Mutations in an antibody Fv against an Aeromonas caviae tetratricopeptide repeat protein

Target sequence, possibly a single domain of the protein: GNMYAEGKGEAEDIQQAHAWWRKAAEQGNAEAQFNLGLMYAKGQGVPQDDKQAVIWLRKAAEQGNAEAQFNLGVMY

Starting Fv: VH: QVQLVESGGGVVQPGRSLRLSCAASGFTFSDANMHWVRQAPGKGLEWVAVILSKKGATYSVDSVKGRFTISRDNSKNTLFLQMNSLRAEDTAVYYCAKLYPKIPGGGDEDVWGQGTTVTVSS VL: QSVLTQPPSVSAAPGQKVTISCSGSSSLIGWQFVSWYQQLPGTAPKLLIYDDTKRLSGIPDRFSGSKSGTSTTLGITGLQTGDEADYYCGTLDSSKEAFVFGGGTKLTVL

Predicted complex (target, then binder):
Amino acid sequence: GNMYAEGKGEAEDIQQAHAWWRKAAEQGNAEAQFNLGLMYAKGQGVPQDDKQAVIWLRKAAEQGNAEAQFNLGVMY
Amino acid sequence: QVQLVESGGGVVQPGRSLRLSCAASGFTFSDANMHWVRQAPGKGLEWVAVILSKKGATYSVDSVKGRFTISRDNSKNTLFLQMNSLRAEDTAVYYCAKLYPKIPGGGDEDVWGQGTTVTVSS
Amino acid sequence: QSVLTQPPSVSAAPGQKVTISCSGSSSLIGWQFVSWYQQLPGTAPKLLIYDDTKRLSGIPDRFSGSKSGTSTTLGITGLQTGDEADYYCGTLDSSKEAFVFGGGTKLTVL
């Protein structure tokens, strides 16, 4: 289930995906926090920023998001 | 000099157990996430398991869950793979590896051992 | 079964160029960094390219990595007979909490 790209919905524009995920992440959605963290780690839709990546991945992991927990663990 | 050396492979019957060891040297073992990767004869690489440096969390491929256990002894710089309930499809060369982290700036080091062969047959 | 798709084989003459593709879903290739490995006959794999495009220290610049969307590519120019090997892409599969390798590509230099 995606909304704008593969599982993200109506548009495959990475900029739209970033905007959607940021809005949801700021509202506390753990999956969006995970995806936003990955976008920062890769520099997709935003300039690459490891500090931002860790911040969002940690928020998702603290809510129990298993993918975020895994990514944080293998990162360090 | 950075080195990983596997041991403990052999020929066993289905349903039996083996324990693989991997001796590490030349890097700070306790800081590294350590992996097992296998390769069946004539086939490609298959990742098997990882044990993280931090808190020792483990992850493994679905086909070995419940049968294989990855562990480490940091005081001896040694990684282990306990393989129970072995099946013919577990036949492979097993590599111990320190794989490159998937984050920018995580280093450029990748280390593999030479492999130890496990053959599961009647 | 690998979720990363590579052609099973490629070939070219010495001095020529080949490319090897690695395709996957956006959650694999699009969101994760891809590494490329070389496995010479009878040896353990070794890392060539990390972070999609970066060469490991000591790897000749005739090896290169690139990425576009959900596909990444290893390029090898100036082919030498010593390049004959199996090549693998690898990345994280966060949904499976696992690492994953592509199925591998056998390069033959003819």

The modelled site was mostly helical, combining nonpolar residues such as Trp21, Leu38, Phe70, Val74 and Met75 with polar ones such as His18, Lys42, Gln44, Asp50 and Asn71. Target residues carry no prefix, while H: and L: mark the binder's heavy and light chains, each numbered sequentially. All structures and effects on binding came from computation, not experiment. Each variant was built on and compared with the incumbent, the best design up to that point.

The first variant carried H:p.Leu52Asn in CDR-H2. The starting Fv could not be placed reliably on the target, so the leucine's contacts were unknown. The incumbent was predicted to remain the better binder. The variant's placement was also uncertain, leaving the cost of this polar substitution unexplained.

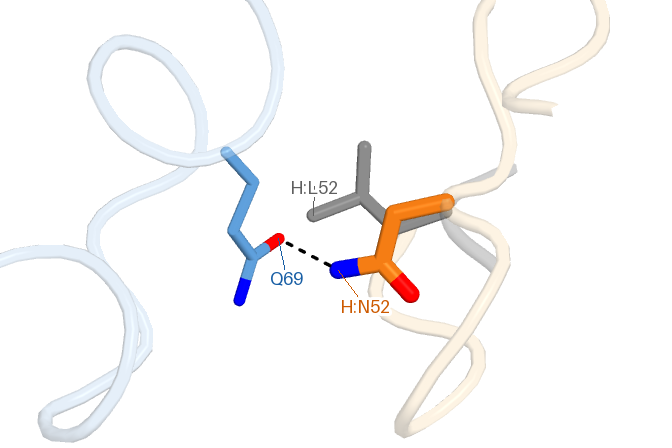
H:p.Leu52Asn is overlaid near Gln69, with the old side chain gray, the new one orange and the target blue. Throughout, dashed lines are the polar contacts of just the one model drawn; some don't hold up in repeat predictions, and the text doesn't count them.

L:p.Ser26Arg in CDR-L1 and L:p.Asp93Thr in CDR-L3 changed two residues with no established partners. This binder was a weaker predicted hit than the incumbent. The mutations made the light chain more positive, but no dependable structure linked that to the result.

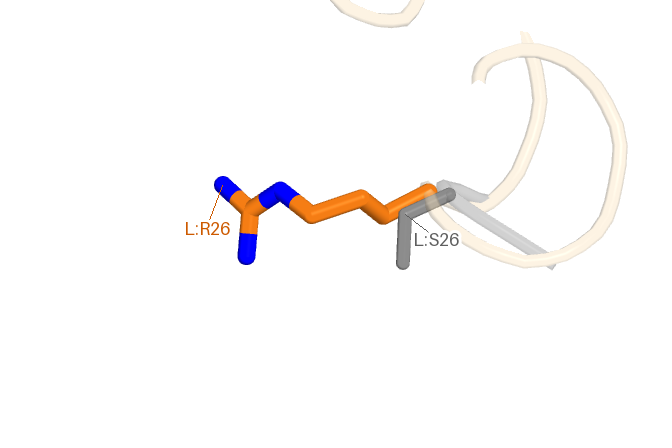
L:p.Ser26Arg is overlaid with no target residue near enough to draw.

H:p.Tyr59Leu in CDR-H2 was paired with L:p.Leu92Ile in CDR-L3, again without known contacts. In silico, the pair lowered affinity. The binding mode stayed unresolved, and removal of the ring could not be separated from the change in branching.

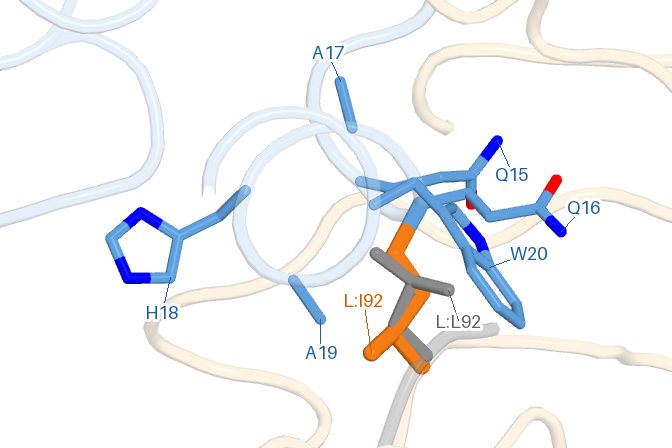
L:p.Leu92Ile is overlaid beside target residues Gln15 to Trp20.

L:p.Gly30Tyr added a large side chain in CDR-L1, where the glycine's surroundings were undefined. All told, the variant was predicted to bind far more strongly, and it became the incumbent. The complex was now well defined, with L:Tyr30 lying against Ile14 and Gln44 and hydrogen bonding to the latter. The tyrosine probably anchored the loop, offering a broad surface and a polar group that glycine lacked.

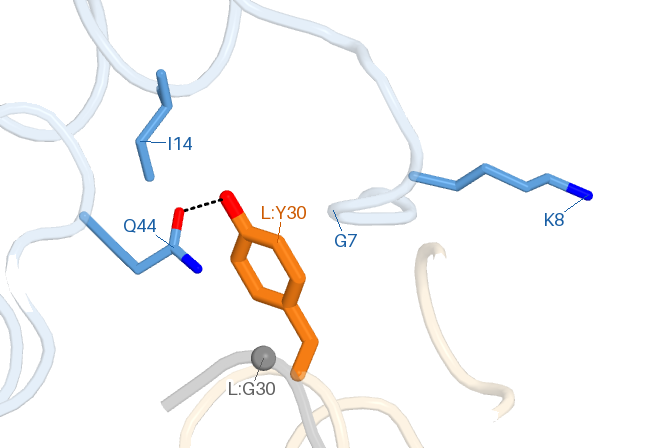
L:p.Gly30Tyr is shown with Gly7, Lys8, Ile14 and Gln44.

Next came L:p.Trp31Tyr and L:p.Glu97Lys. The tryptophan had touched Met3, Ile14, Trp21, Met39 and Gln44, and the glutamate Phe70. On computed assessment the pair seemed to help binding, and both were carried forward. L:Tyr31 rested against His18 and Trp21 and hydrogen bonded to His18, while L:Lys97 touched Ala66 and Phe70; L:Phe99 lost contact with Val74. The new hydrogen bond may have helped, as may a positive charge in the neighbourhood of Glu67, but neither mutation was isolated.

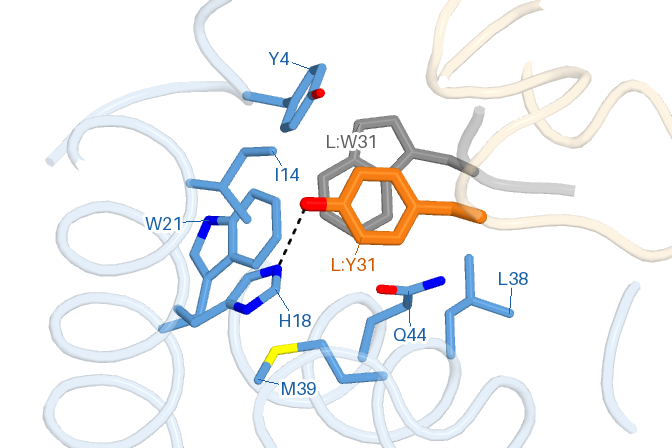
L:p.Trp31Tyr is shown with Ile14, His18, Trp21, Met39 and Gln44.

H:p.Tyr59Leu was then combined with L:p.Ser94Tyr. H:Tyr59 had leaned on Phe70, while L:Ser94 had touched Glu67 and hydrogen bonded to Asn71. The incumbent was expected to remain the better binder by far. The variant had no reliable placement, perhaps because it lost aromatic packing at one position, crowded the target helix at the other, or both.

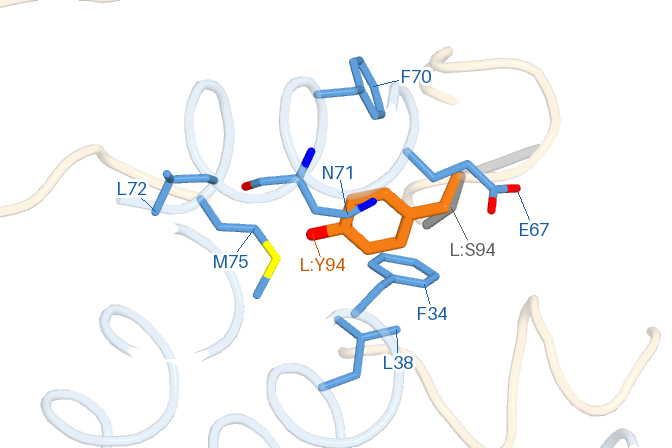
L:p.Ser94Tyr is laid onto the incumbent's pose near Glu67, Phe70 and Asn71.

Another variant joined H:p.Lys102Arg in CDR-H3 with L:p.Tyr31Leu. The lysine had formed a salt bridge with Asp50 and touched Met75 and Tyr76; the tyrosine had engaged His18 and Trp21. The result was a weaker computed hit. H:Arg102 kept the lysine's contacts and added hydrogen bonds to the backbones of Ala41 and Met75, whereas L:Leu31 touched Tyr4 and Trp21 but not His18. Loss of the His18 bond, which a leucine side chain cannot make, was a plausible but unisolated cause.

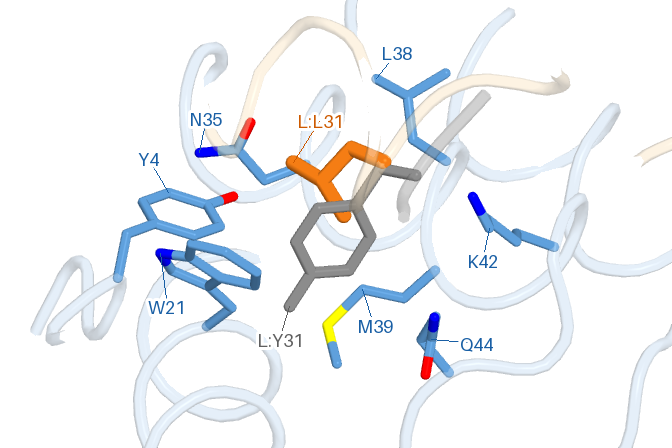
L:p.Tyr31Leu is shown with Tyr4, Trp21, Leu38 and Met39.

H:p.Tyr59Leu was also tried with L:p.Asp93Asn. The tyrosine had packed against Phe70, which the aspartate only grazed. In silico, affinity fell sharply, and the Fv no longer settled into a defined position. The shared heavy-chain mutation was a likely contributor, although removing the aspartate's charge could also have mattered.

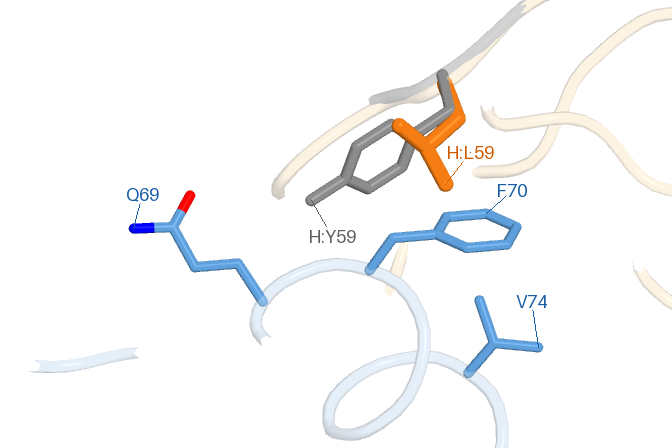
H:p.Tyr59Leu is laid onto the incumbent's pose near Gln69, Phe70 and Val74.

L:p.Ser94Thr added a methyl group to the serine that touched Glu67 and bonded to Asn71. Overall, this variant was predicted to bind far more weakly. Threonine touched Asn71 without the hydrogen bond, the Glu67 contact disappeared, and L:Tyr31 came away from His18 and Trp21. The position appeared too tight for a branched side chain, consistent with the earlier variant bearing tyrosine there.

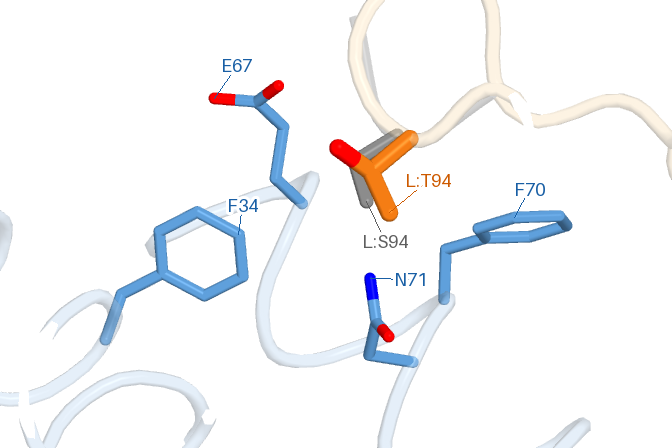
L:p.Ser94Thr is shown with Phe34, Glu67, Phe70 and Asn71.

H:p.Asn33Ser shortened a CDR-H1 residue that had hydrogen bonded to the backbones of Gly73 and Val74. It seemed to hurt modelled binding severely. Serine kept only the Gly73 bond, and L:Tyr31 again lost His18 and Trp21. The longer amide was probably needed to reach both backbone groups near the end of the helix.

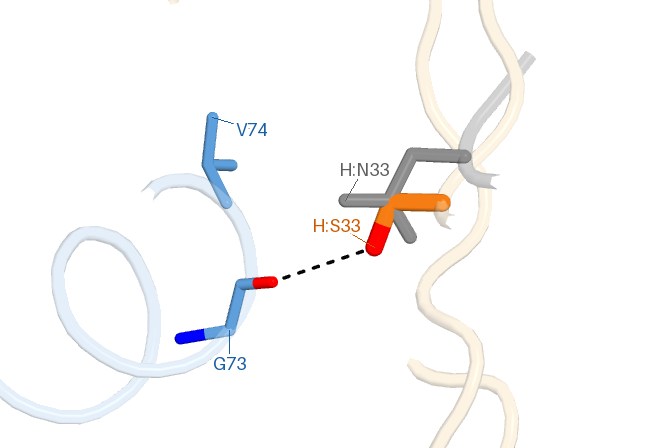
H:p.Asn33Ser is shown with Gly73 and Val74.

L:p.Tyr30Lys replaced the ring that lay against Ile14 and Gln44 and bonded to Gln44. The incumbent was predicted to stay ahead. Lysine merely brushed Lys42 and Gln44, and L:Tyr31 lost its hold on His18 and Trp21. A flexible cation near Lys42 was probably a poor substitute for a ring that steadied the loop.

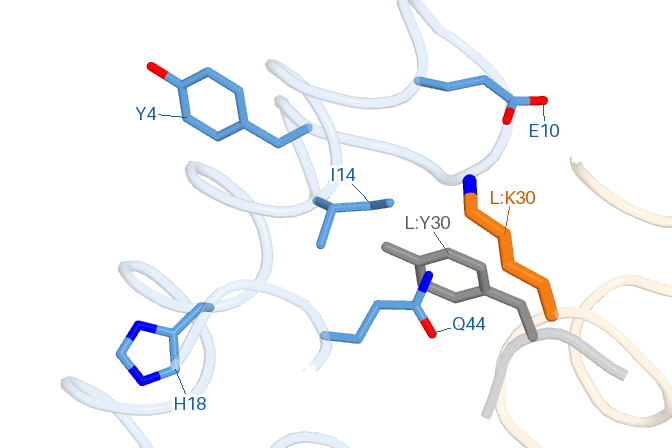
L:p.Tyr30Lys is shown with Ile14, His18 and Gln44.

H:p.Pro104Gly accompanied the reversion L:p.Tyr30Gly. The proline, in CDR-H3, had rested on Asp50 and Tyr76, and the tyrosine on Ile14 and Gln44. Computed affinity was lower. H:Gly104 made no lasting contact, and L:Gly30 had only a backbone hydrogen bond to Gln44. L:Tyr31 also lost His18, and L:Gln32 its bond to Asn71. Either glycine could have cost packing and loosened its loop.

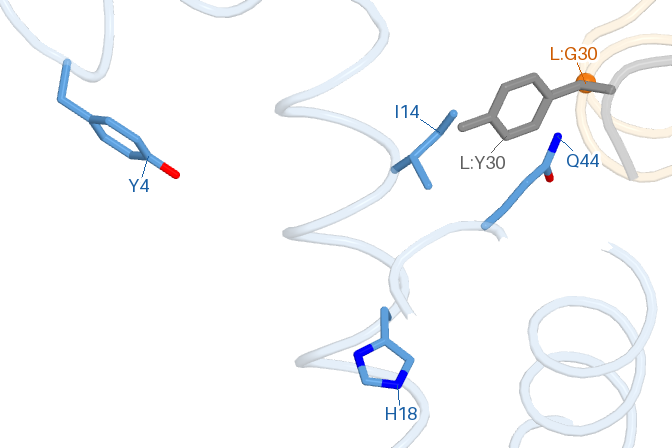
L:p.Tyr30Gly is shown with Tyr4, Ile14, His18 and Gln44.

H:p.Pro104Leu and L:p.Asp52Leu replaced the proline on Asp50 and Tyr76 and a CDR-L2 aspartate that formed a salt bridge with Lys42. Taken together, they were predicted to weaken binding greatly. H:Leu104 touched Asp50, Val54 and Met75 and made a backbone hydrogen bond with Met75, while H:Asn33 gained a bond to the Tyr76 backbone and L:Phe99 regained Val74. However, L:Leu52 had no stable partner, L:Tyr30 lost its Gln44 bond and L:Tyr31 lost His18. The added contacts apparently could not offset these largely polar losses, though neither mutation was tested alone.

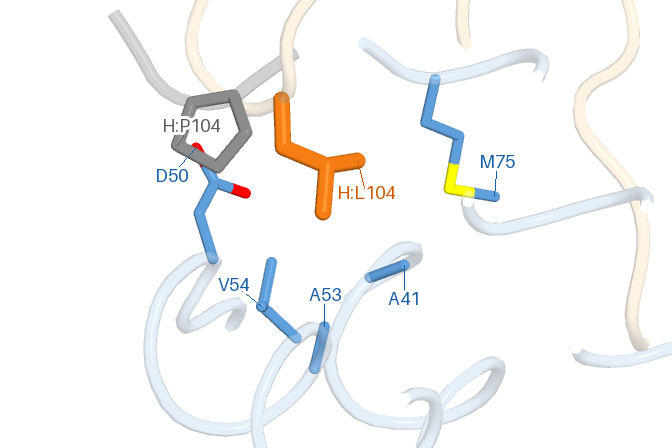
H:p.Pro104Leu is overlaid near Asp50, Val54 and Met75.

H:p.Pro101Leu was paired with L:p.Gln32Met. The proline had only skimmed Val74 and Met75, and the glutamine had hydrogen bonded to Asn71. In the model the pair seemed to help binding, and this variant became the incumbent. H:Leu101 packed against Val74, L:Met32 against Leu38, and L:Asp51 gained a salt bridge with Lys42. Better nonpolar packing and the new charge pair probably outweighed the lost hydrogen bond, but each mutation's share was unknown.

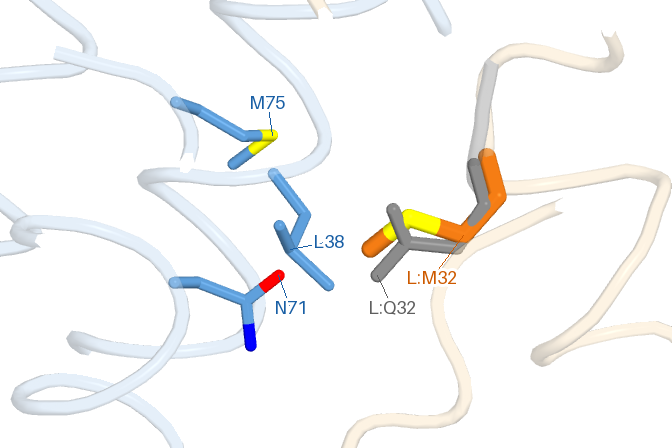
L:p.Gln32Met is shown with Leu38, Asn71 and Met75.

H:p.Tyr59Leu was then made alone, removing the ring that met Phe70. The incumbent was predicted to be much the better binder. The variant could not be positioned reliably, like every earlier one carrying this mutation. Leucine here was therefore sufficient to disrupt the modelled complex, probably because Phe70 needed a larger, flat aromatic partner.

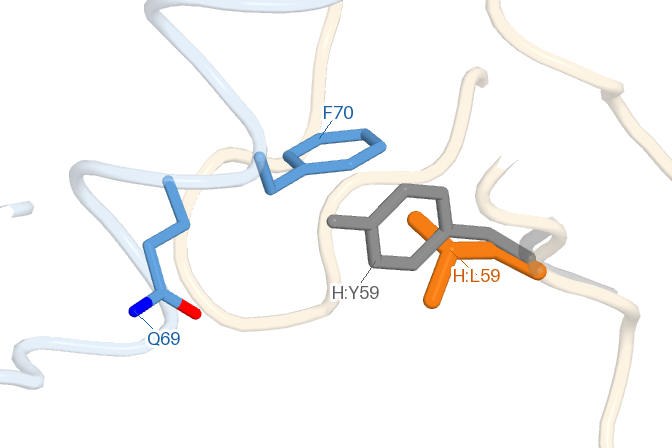
H:p.Tyr59Leu is laid onto the incumbent's pose near Gln69 and Phe70.

The best design overall carried H:p.Pro101Leu, L:p.Gly30Tyr, L:p.Trp31Tyr, L:p.Gln32Met and L:p.Glu97Lys. It had a confidently modelled interface and was predicted to bind far more strongly than the starting Fv.

Its sequence was: VH: QVQLVESGGGVVQPGRSLRLSCAASGFTFSDANMHWVRQAPGKGLEWVAVILSKKGATYSVDSVKGRFTISRDNSKNTLFLQMNSLRAEDTAVYYCAKLYLKIPGGGDEDVWGQGTTVTVSS VL: QSVLTQPPSVSAAPGQKVTISCSGSSSLIYYMFVSWYQQLPGTAPKLLIYDDTKRLSGIPDRFSGSKSGTSTTLGITGLQTGDEADYYCGTLDSSKKAFVFGGGTKLTVL

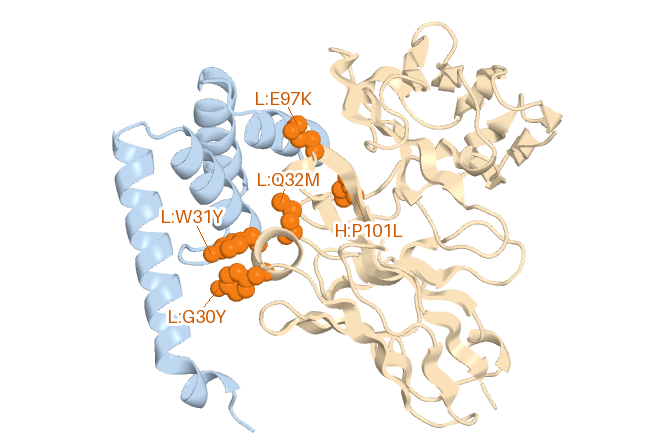
The whole complex is shown with the target pale blue, the binder pale orange and side chains that differ from the start as orange spheres.

The predictions favored tyrosine at three positions: L:30 against Gln44, H:59 against Phe70 and, on evidence from paired mutations only, L:31 against His18 and Trp21. They also favored precisely sized polar residues, with L:Ser94 bonding to Asn71 and H:Asn33 to the Gly73 and Val74 backbone. In the best model, H:Leu52, H:Leu101, L:Met32, L:Phe33 and L:Leu92 covered the nonpolar surface around Leu38, Val74 and Met75, while L:Lys97 lay along Ala66 and Phe70. Complementary charges completed the interface, with L:Asp51 and L:Asp52 facing Lys42, and H:Lys102 facing Asp50 alongside H:Pro104.

The predictions argued against leucine at H:59, anything bulkier than serine at L:94, shortening H:Asn33, asparagine at H:52, and glycine or lysine at L:30. Less directly, they disfavored replacing L:Asp52, L:Asp93 or H:Pro104. Extra contacts from CDR-H3 brought no net predicted gain when the light chain lost its grip around His18.